The starting design is an antibody Fv that sits across a largely acidic, helical face of an HPt domain-containing protein. All structures and binding effects described here are computed predictions, not measurements.

Target sequence: MRTFDLIRDAVLPEFRERVADYLVEYEQVLGDSSADPQSLRIAAYQLRGYLRGLNTTRVLGMADWEELDRRVLETWLTRTPVKHSNNPQYQGAGSAPLLAAR

Starting design: VH: QVQLVQSGAEVKKPGSSVKVSCKASGGNFDISAINWVRQAPGQGLEWMGGINLNLNLRNYAQKFQGRVTITADKSTSTAYMELSSLRSEDTAVYYCARNPEGSPPKSSAMDVWGQGTTVTVSS VL: QSVLTQPPSASGTPGQRVTISCSGSSSNIEPSLVNWYQQLPGTAPKLLIYDNDERPSGVPDRFSGSKSGTSASLAISGLQSEDEADYYCAARDRSLNANVFGGGIKLTVL

Structure prediction before any mutation:
């Protein structure tokens, strides 16, 4: 998934393996269009917490964290941008996001 | 101290199914990840699949996709692996093993193993 | 059939240092953390090294792990007779979405 590629590329090089290993199951859940809505919300919020932890420890820089957190929120936790029709099964970049109203 | 205790040995006929249980004690089962690994006689370890209870995520090795079902019962802290359409080559010791506690698990490693369940498939 | 390749056997004498290899690829060992398991005869596997080079509590410091590129190594210094066992490397494979094991290596202590 594009968002996960960006996370893996943005962290300090010496942490890339550990971060990639941590992300494996999140990418599977958040990339599965058939995952149940509760599991998607759990995975998305836990990923946001992890990204904040990476930021507070300087493994992930502030600008990268702000952009990546925004991507997670927009892809899996909110509806599509206002320029697009609201599709109940709306699509994120390579993911099957839940409706934000959940 | 976490322990995994598995159900007893099974003798099965080809074409039948087997369901192996893995009861956890200690730790927090509700946020655990449990793997199933088998070992045929004289052979190496083979990962079959696993369940991450925190994420409600099930993964199966491609070789077993369609024949294996992994489930869990949080009220009894027990994971299950069911293998259907048994063949003689499914004769093996079946292990359950967990990842280090955490949400998600602290590591992909399997730090606690059950004692193993021997499944013999013979006609 | 194993995705990760290990030699089938190795040997050493008490007190020696032995290195056990594991070869993988850009879909498993290179991008992922490598774990090592020890299996004594008739017993379940036991975690020996995790996340490339970390030791669980209770594992002696004479066991060490390392990784370079698509290969990983387990080193055992001060070899003892009780180290005679099967040793497996393991890692996630990103293309298979699976945990994969090496074929195992039987270490004999002469």
């Amino acid at each position: 998934m594009r968002t996960f590629d960006l996370i893996r590329d943005a962290v300090l090089p010496e942490f890339r393996e550990r971060v990639a290993d941590y992300l494996v199951e999140y990418e599977q859940v958040l990339g599965d269009s058939s995952a149940d809505p509760q599991s998607l919300r759990i995975a998305a919020y836990q990923l946001r917490g992890y990204l904040r932890g990476l930021n507070t420890t300087r493994v992930l820089g502030m600008a990268d964290w702000e952009e990546l957190d925004r991507r997670v929120l927009e892809t899996w936790l909110t509806r599509t941008p206002v320029k697009h029709s609201n599709n109940p099964q709306y699509q994120g970049a390579g993911s099957a996001p839940l409706l934000a109203a959940r | 101290q976490v322990q995994l205790v598995q159900s007893g040995a099974e003798v099965k006929k080809p074409g039948s199914s087997v369901k192996v249980s893995c009861k956890a004690s200690g730790g927090n089962f509700d946020i655990s990840a449990i793997n199933w690994v088998r070992q045929a006689p004289g052979q190496g370890l083979e990962w079959m699949g696993g369940i991450n209870l925190n994420l409600n995520l099930r993964n199966y090795a491609q070789k077993f996709q369609g024949r294996v079902t992994i489930t869990a019962d949080k009220s009894t802290s027990t994971a299950y692996m069911e293998l259907s359409s048994l063949r003689s080559e499914d004769t093996a010791v079946y292990y359950c093993a967990r990842n280090p506690e955490g949400s998600p698990p602290k590591s992909s490693a399997m730090d606690v193993w059950g004692q193993g369940t021997t499944v013999t498939v013979s006609s | 059939q194993s995705v990760l390749t290990q030699p089938p056997s190795a040997s050493g004498t008490p007190g020696q240092r032995v290195t056990i290899s594991c070869s993988g690829s850009s879909s498993n060992i290179e991008p992922s953390l490598v774990n090592w398991y020890q299996q004594l005869p008739g017993t379940a596997p036991k975690l020996l090294i995790y996340d490339n080079d970390e030791r669980p509590s209770g594992v002696p410091d004479r066991f060490s792990g390392s990784k370079s590129g698509t290969s990983a190594s387990l080193a055992i210094s001060g070899l003892q007779s009780e180290d005679e066992a099967d040793y497996y490397c393991a890692a996630r494979d990103r293309s298979l979405n699976a945990n994969v094991f090496g074929g195992g290596i039987k270490l004999t202590v002469l």

Numbering runs sequentially along each chain, and binder residues are marked VH or VL. In CDR-H2, VH L55 and L57 rest against the surface around target E25 and V29, while VH N52, N54 and N59 hydrogen-bond to target E25, Q46 and Q28, respectively. The light chain supplies the salt bridges: VL K67 to target E17, VL D51 and E54 to target R18, and VL R92 to target D21.

Variant 1, VL L33K, is predicted to weaken binding. The CDR-L1 leucine lies against target E17, R18 and D21, and with lysine there is no reliable bound structure. Despite the two nearby acids, this spot may favor nonpolar contact with the side-chain stems over a positive charge beside target R18.

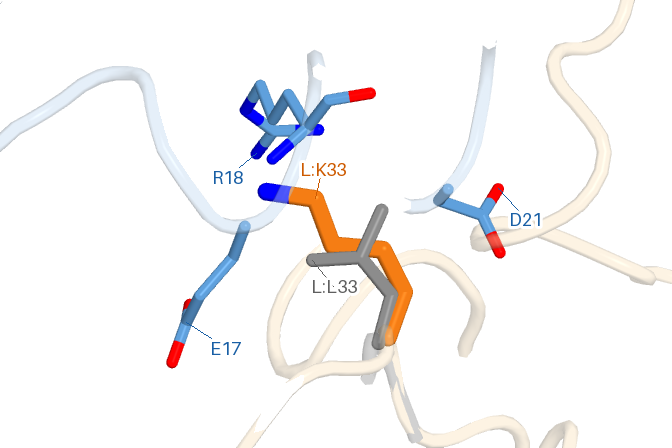
VL L33K overlaid on the earlier pose near target E17, R18 and D21, with the old side chain gray, the new one orange and target residues blue. Each close-up shows one of several predicted models, with close polar atoms joined by dashes; only those that persist from model to model count as bonds in the text.

Variant 2 combines VH N52Y/N54T with VL P31L/D51I and is far less likely to bind, by the model. It replaces the hydrogen-bond partners of target E25 and Q46, a salt-bridge partner of target R18 and a peripheral proline. Lost polar pairing is a plausible cause, but the pose is too uncertain to confirm it.

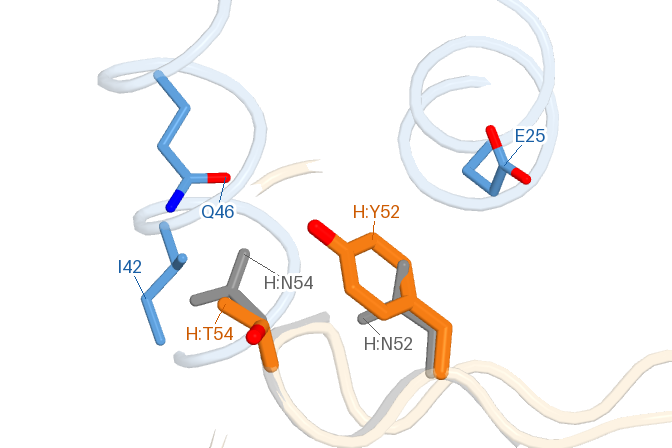
VH N52Y/N54T with target E25, I42 and Q46.

Variant 3, VH N54V with VL R94P, badly underperforms in silico and has no dependable pose. Valine cannot keep the side-chain hydrogen bond to target Q46. Proline removes a positive charge near target R8 but may distort CDR-L3, so either mutation could be responsible.

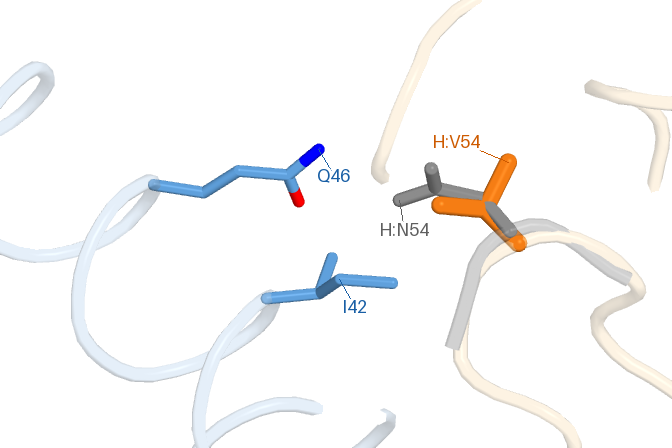
VH N54V beside target I42 and Q46.

Variant 4, VH N54L, is predicted to strengthen binding and becomes the working design. Leucine trades the hydrogen bond to target Q46 for packing against both I42 and Q46, suggesting that this site rewards a nonpolar side chain with enough reach. At target R18, VL D51 gains packing and VL E54 loses its salt bridge.

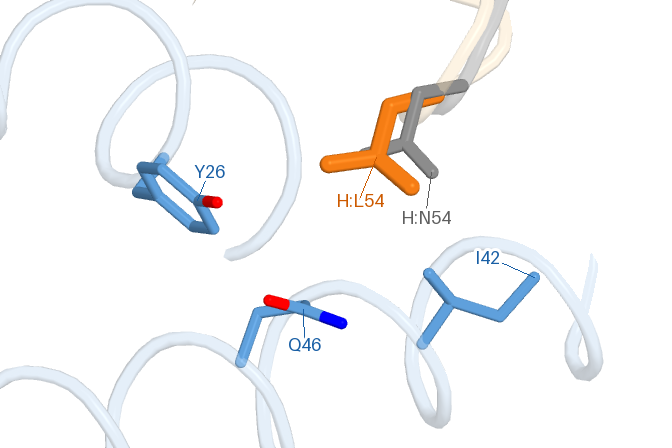
VH N54L with target Y26, I42 and Q46.

In variant 5, VH K106R with VL I29D, the modelled interaction gets stronger, and both mutations carry forward. The lysine lay against target Y22, yet neither new residue contacts the target consistently. Elsewhere, VL R92 gains a hydrogen bond to the backbone of target D21 and VL N97 meets target V24, while packing of VH L54 on target Q46 and VL D51 on target R18 lapses. The benefit may be indirect.

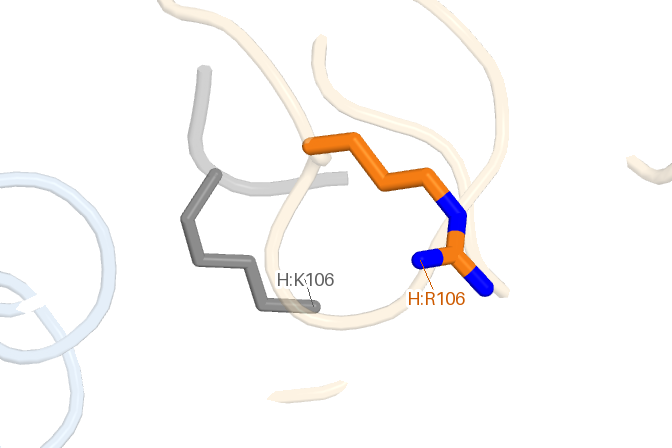
VH K106R, with the old binder overlaid on the new pose and no target residue close enough to draw.

Variant 6, VL R94Y, is predicted to diminish binding sharply. In the working design the arginine lies over target A20 and V24, whereas tyrosine lies over D21 and V24. That small shift does not explain so large a loss.

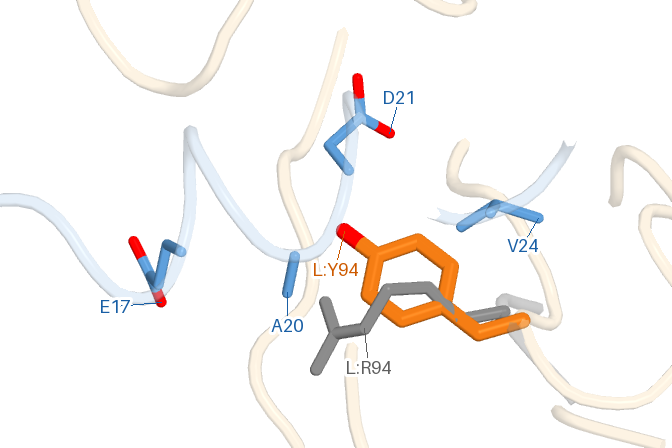
VL R94Y among target E17, A20, D21 and V24.

Variant 7, VH L57T/P105R with VL S32H/R94M, underperforms in silico. VH T57 and VL N97 gain hydrogen bonds to target E25, but VH N52 loses its own, and threonine retains only target V29 among the leucine's packing partners. VH P104 also comes off target Y22. These losses may outweigh the spread of VL M94 across target A20, D21 and V24.

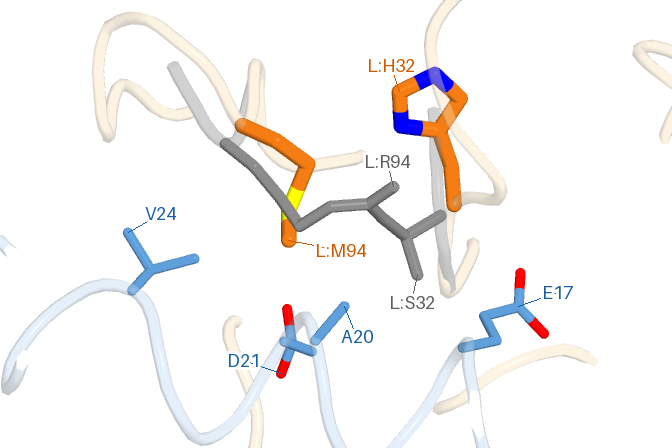
VL S32H/R94M with target E17, A20, D21 and V24.

Variant 8, VL S32R, leaves predicted binding about the same and is not kept. Like serine, arginine only grazes target E17, and the opposite charges form no salt bridge.

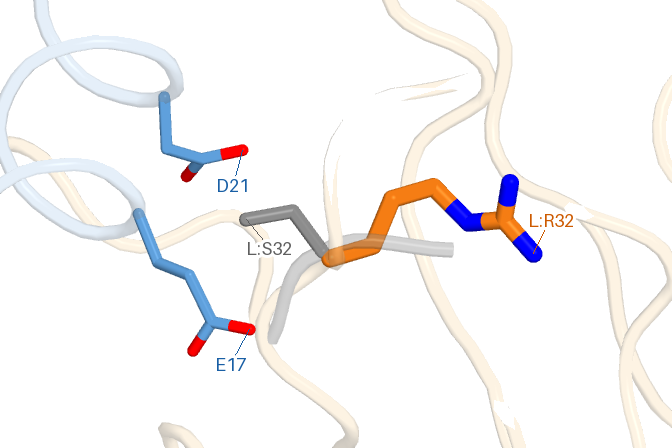
VL S32R near target E17 and D21.

Variant 9, VL S32R/N97K, roughly matches the working design in silico and is also set aside. Lysine leans on target Q28, where asparagine made a hydrogen bond and also touched target V24. VL R32 stays peripheral, and VL R92 loses its bond to the target D21 backbone, with no evident net cost.

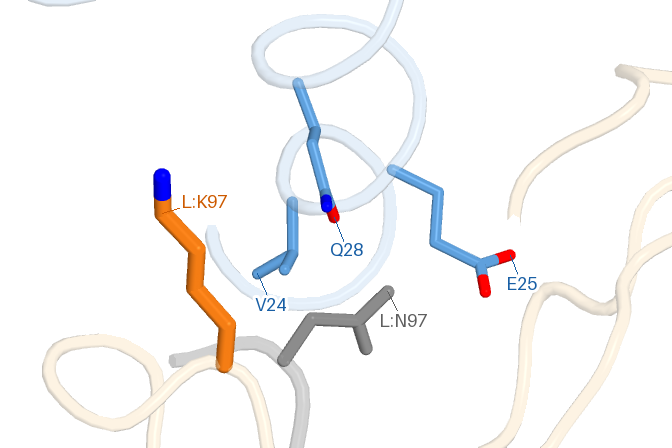
VL N97K with target V24, E25 and Q28.

With VH N56R/P104H/P105R and VL N97H, variant 10 is less likely to bind, by the model. VH R56 turns a hydrogen bond with target D36 into a salt bridge and adds a hydrogen bond to target Q38. However, VH H104 gives up the proline's packing against target Y22 and Y26, and VL H97 drops the hydrogen bond to target Q28. The new charge pair apparently cannot offset the other changes.

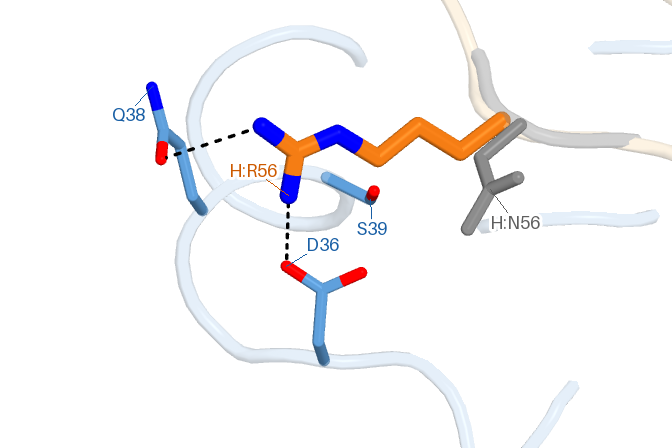
VH N56R beside target D36, Q38 and S39.

Variant 11, VL L33Y/E54I/R92D/R94L, makes the modelled interaction much weaker, and no trustworthy pose emerges. VL R92D is a natural suspect because it puts an acid where arginine paired with target D21. The bulkier VL Y33 or the other two mutations could also contribute.

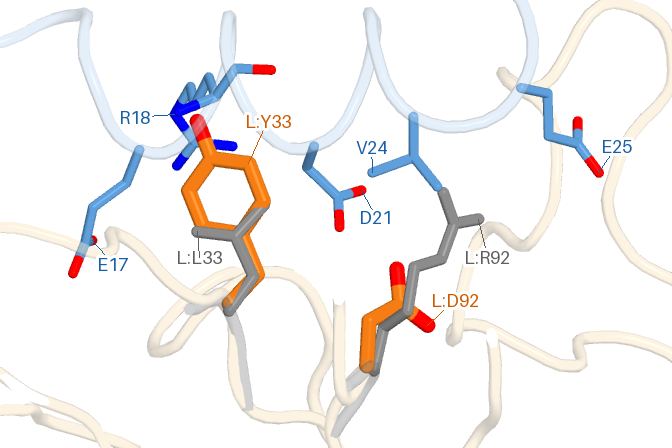
VL L33Y/R92D overlaid on the earlier pose, with target E17, R18, D21, V24 and E25.

Variant 12, VH N52R/L55M/P105N with VL R92K, is predicted to weaken binding greatly. It alters three well-connected residues: VH N52 at target E25, VH L55 against target E25, V29 and A43, and VL R92 at target D21. Shape may matter here as well as charge or hydrophobicity, but without a reliable pose the cause stays open.

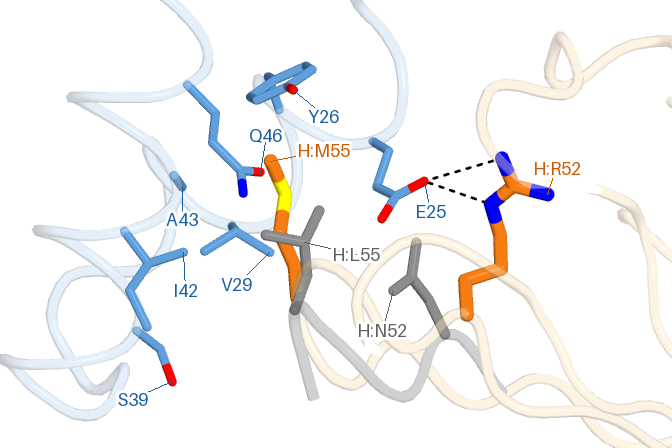
VH N52R/L55M with target residues including E25, Y26, V29 and A43.

For variant 13, VH S103G with VL D29I/R94H/N97K, the modelled interaction gets weaker. Hydrogen bonds disappear between VH S103 and target Q46, VL N97 and target Q28, and the VH L55 backbone and target S39. VL H94 bonds to target D21, and VL R92 exchanges its bond to that residue's backbone for a salt bridge with target E25, but these gains seem insufficient.

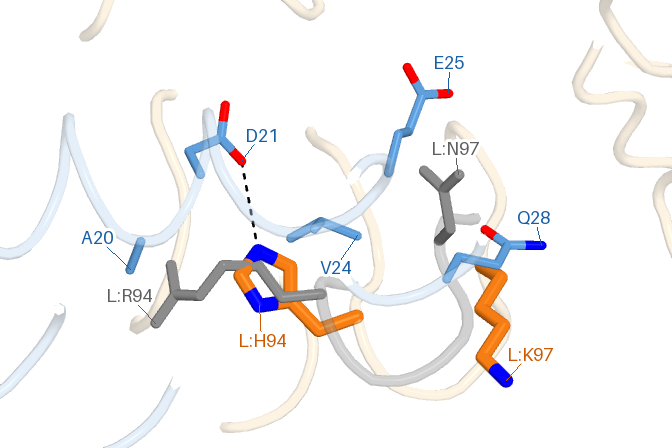
VL R94H/N97K with target A20, D21, V24, E25 and Q28.

Variant 14, VH L57I, makes no appreciable difference to predicted binding, so leucine stays. Both isomers cover target E25, Q28 and V29, suggesting some tolerance in branching.

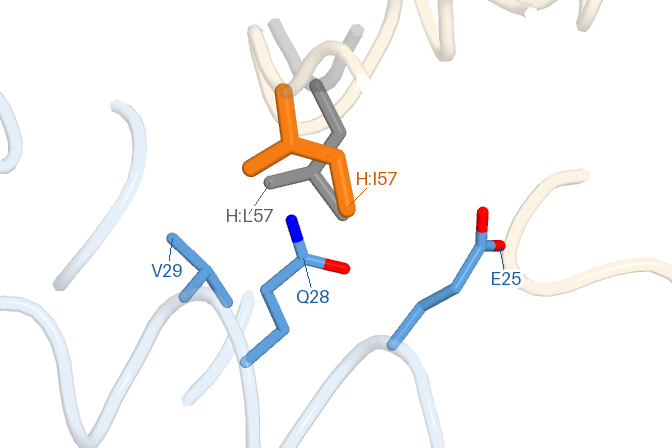
VH L57I against target E25, Q28 and V29.

Variant 15, VH L57W/S103Y, is predicted to diminish binding. Tryptophan reaches the same three target residues as leucine, while tyrosine only brushes target Q46, to which serine made a hydrogen bond. Either the extra bulk or the lost bond could be the cause.

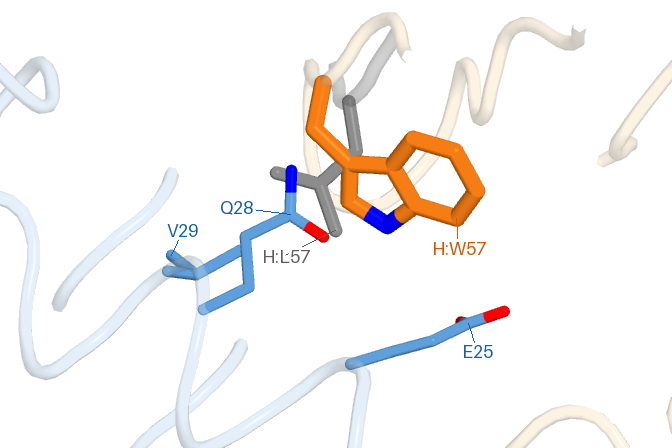
VH L57W against target E25, Q28 and V29.

Variant 16, VH A109L with VL S32R/R94Y/N97K, outperforms the working design in silico by a wide margin and replaces it. VL Y94 covers target D21 as well as A20 and V24, and VL K97 rests on target Q28 in place of the hydrogen bond. VL R32 only skims target E17, and VL R92 loses its bond to the target D21 backbone.

VH L109 makes no lasting target contact, but its CDR-H3 neighbors engage: VH R106 forms a salt bridge with target D21, and VH S107 and S108 hydrogen-bond to target E25 and D21, respectively. The leucine may reshape the loop, though it is never tested alone. Since VL R94Y by itself was strongly unfavorable and VL S32R/N97K was neutral, the credit belongs to the combination.

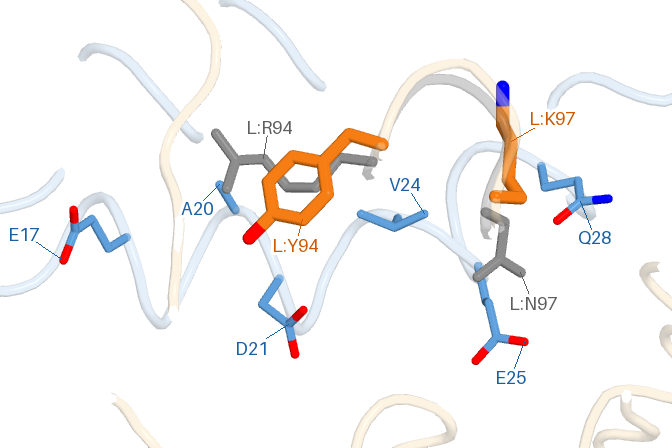
VL R94Y/N97K with target E17, A20, D21, V24, E25 and Q28.

Variant 17, VH L53N with VL R32S, is much less likely to bind, by the model, and cannot be placed reliably. VH L53 has no persistent target contact and VL R32 only a marginal one, so the contacts do not explain the drop. The leucine may help support CDR-H2.

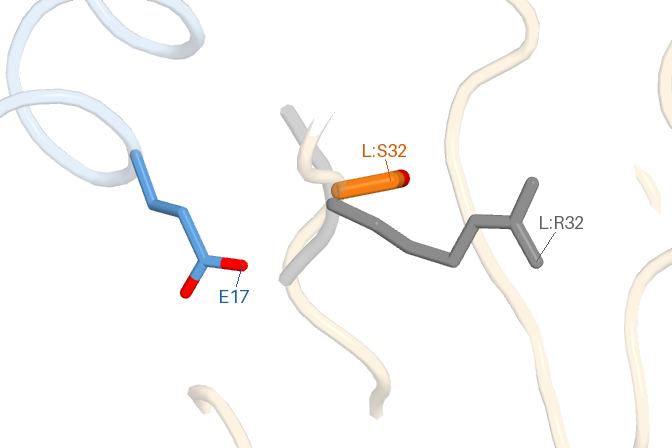
VL R32S near target E17.

The best design overall is variant 16, which carries VH N54L/K106R/A109L and VL I29D/S32R/R94Y/N97K. By the model, it is far more likely to bind than the starting design, and its interface is predicted with confidence.

Final design: VH: QVQLVQSGAEVKKPGSSVKVSCKASGGNFDISAINWVRQAPGQGLEWMGGINLLLNLRNYAQKFQGRVTITADKSTSTAYMELSSLRSEDTAVYYCARNPEGSPPRSSLMDVWGQGTTVTVSS VL: QSVLTQPPSASGTPGQRVTISCSGSSSNDEPRLVNWYQQLPGTAPKLLIYDNDERPSGVPDRFSGSKSGTSASLAISGLQSEDEADYYCAARDYSLKANVFGGGIKLTVL

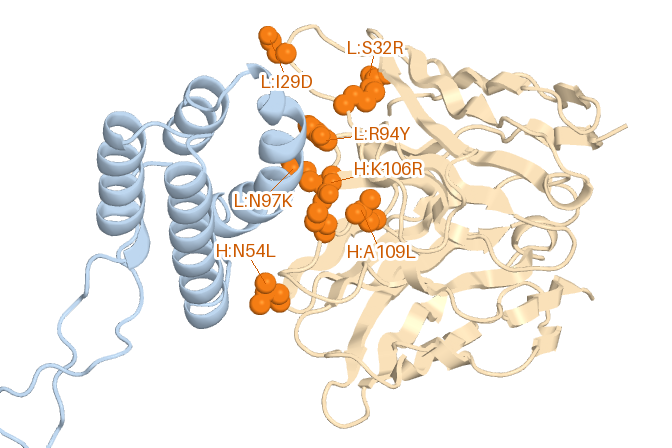
The final complex, with the target pale blue, the binder pale orange and side chains that differ from the start as orange spheres.

Against this target, the predictions favor an aliphatic CDR-H2 patch: VH L54 on target I42 and Q46, VH L55 on target E25, Y26, V29 and A43, and leucine or isoleucine at VH 57 over target E25, Q28 and V29. Around it, VH N52, N56 and N59 provide hydrogen bonds to target E25, D36 and Q28, respectively.

They also favor complementary partners for the target's charges. Target D21 takes VL R92, VH R106 and VH S108, target E25 takes VH S107, target E17 takes VL K67 and N52, and target R18 takes VL D53 and E54. Leucine suits VL 33, while tyrosine at VL 94 is favored only alongside VH A109L and VL S32R/N97K, so these four are best carried together.

The predictions argue against lysine at VL 33 and, less directly because the mutations came in groups, against replacing VH N52, VH L53 or VL R92. Adding positive charge near an acid is not enough in itself, and it is safer to preserve the existing packing and hydrogen bonds while doing so.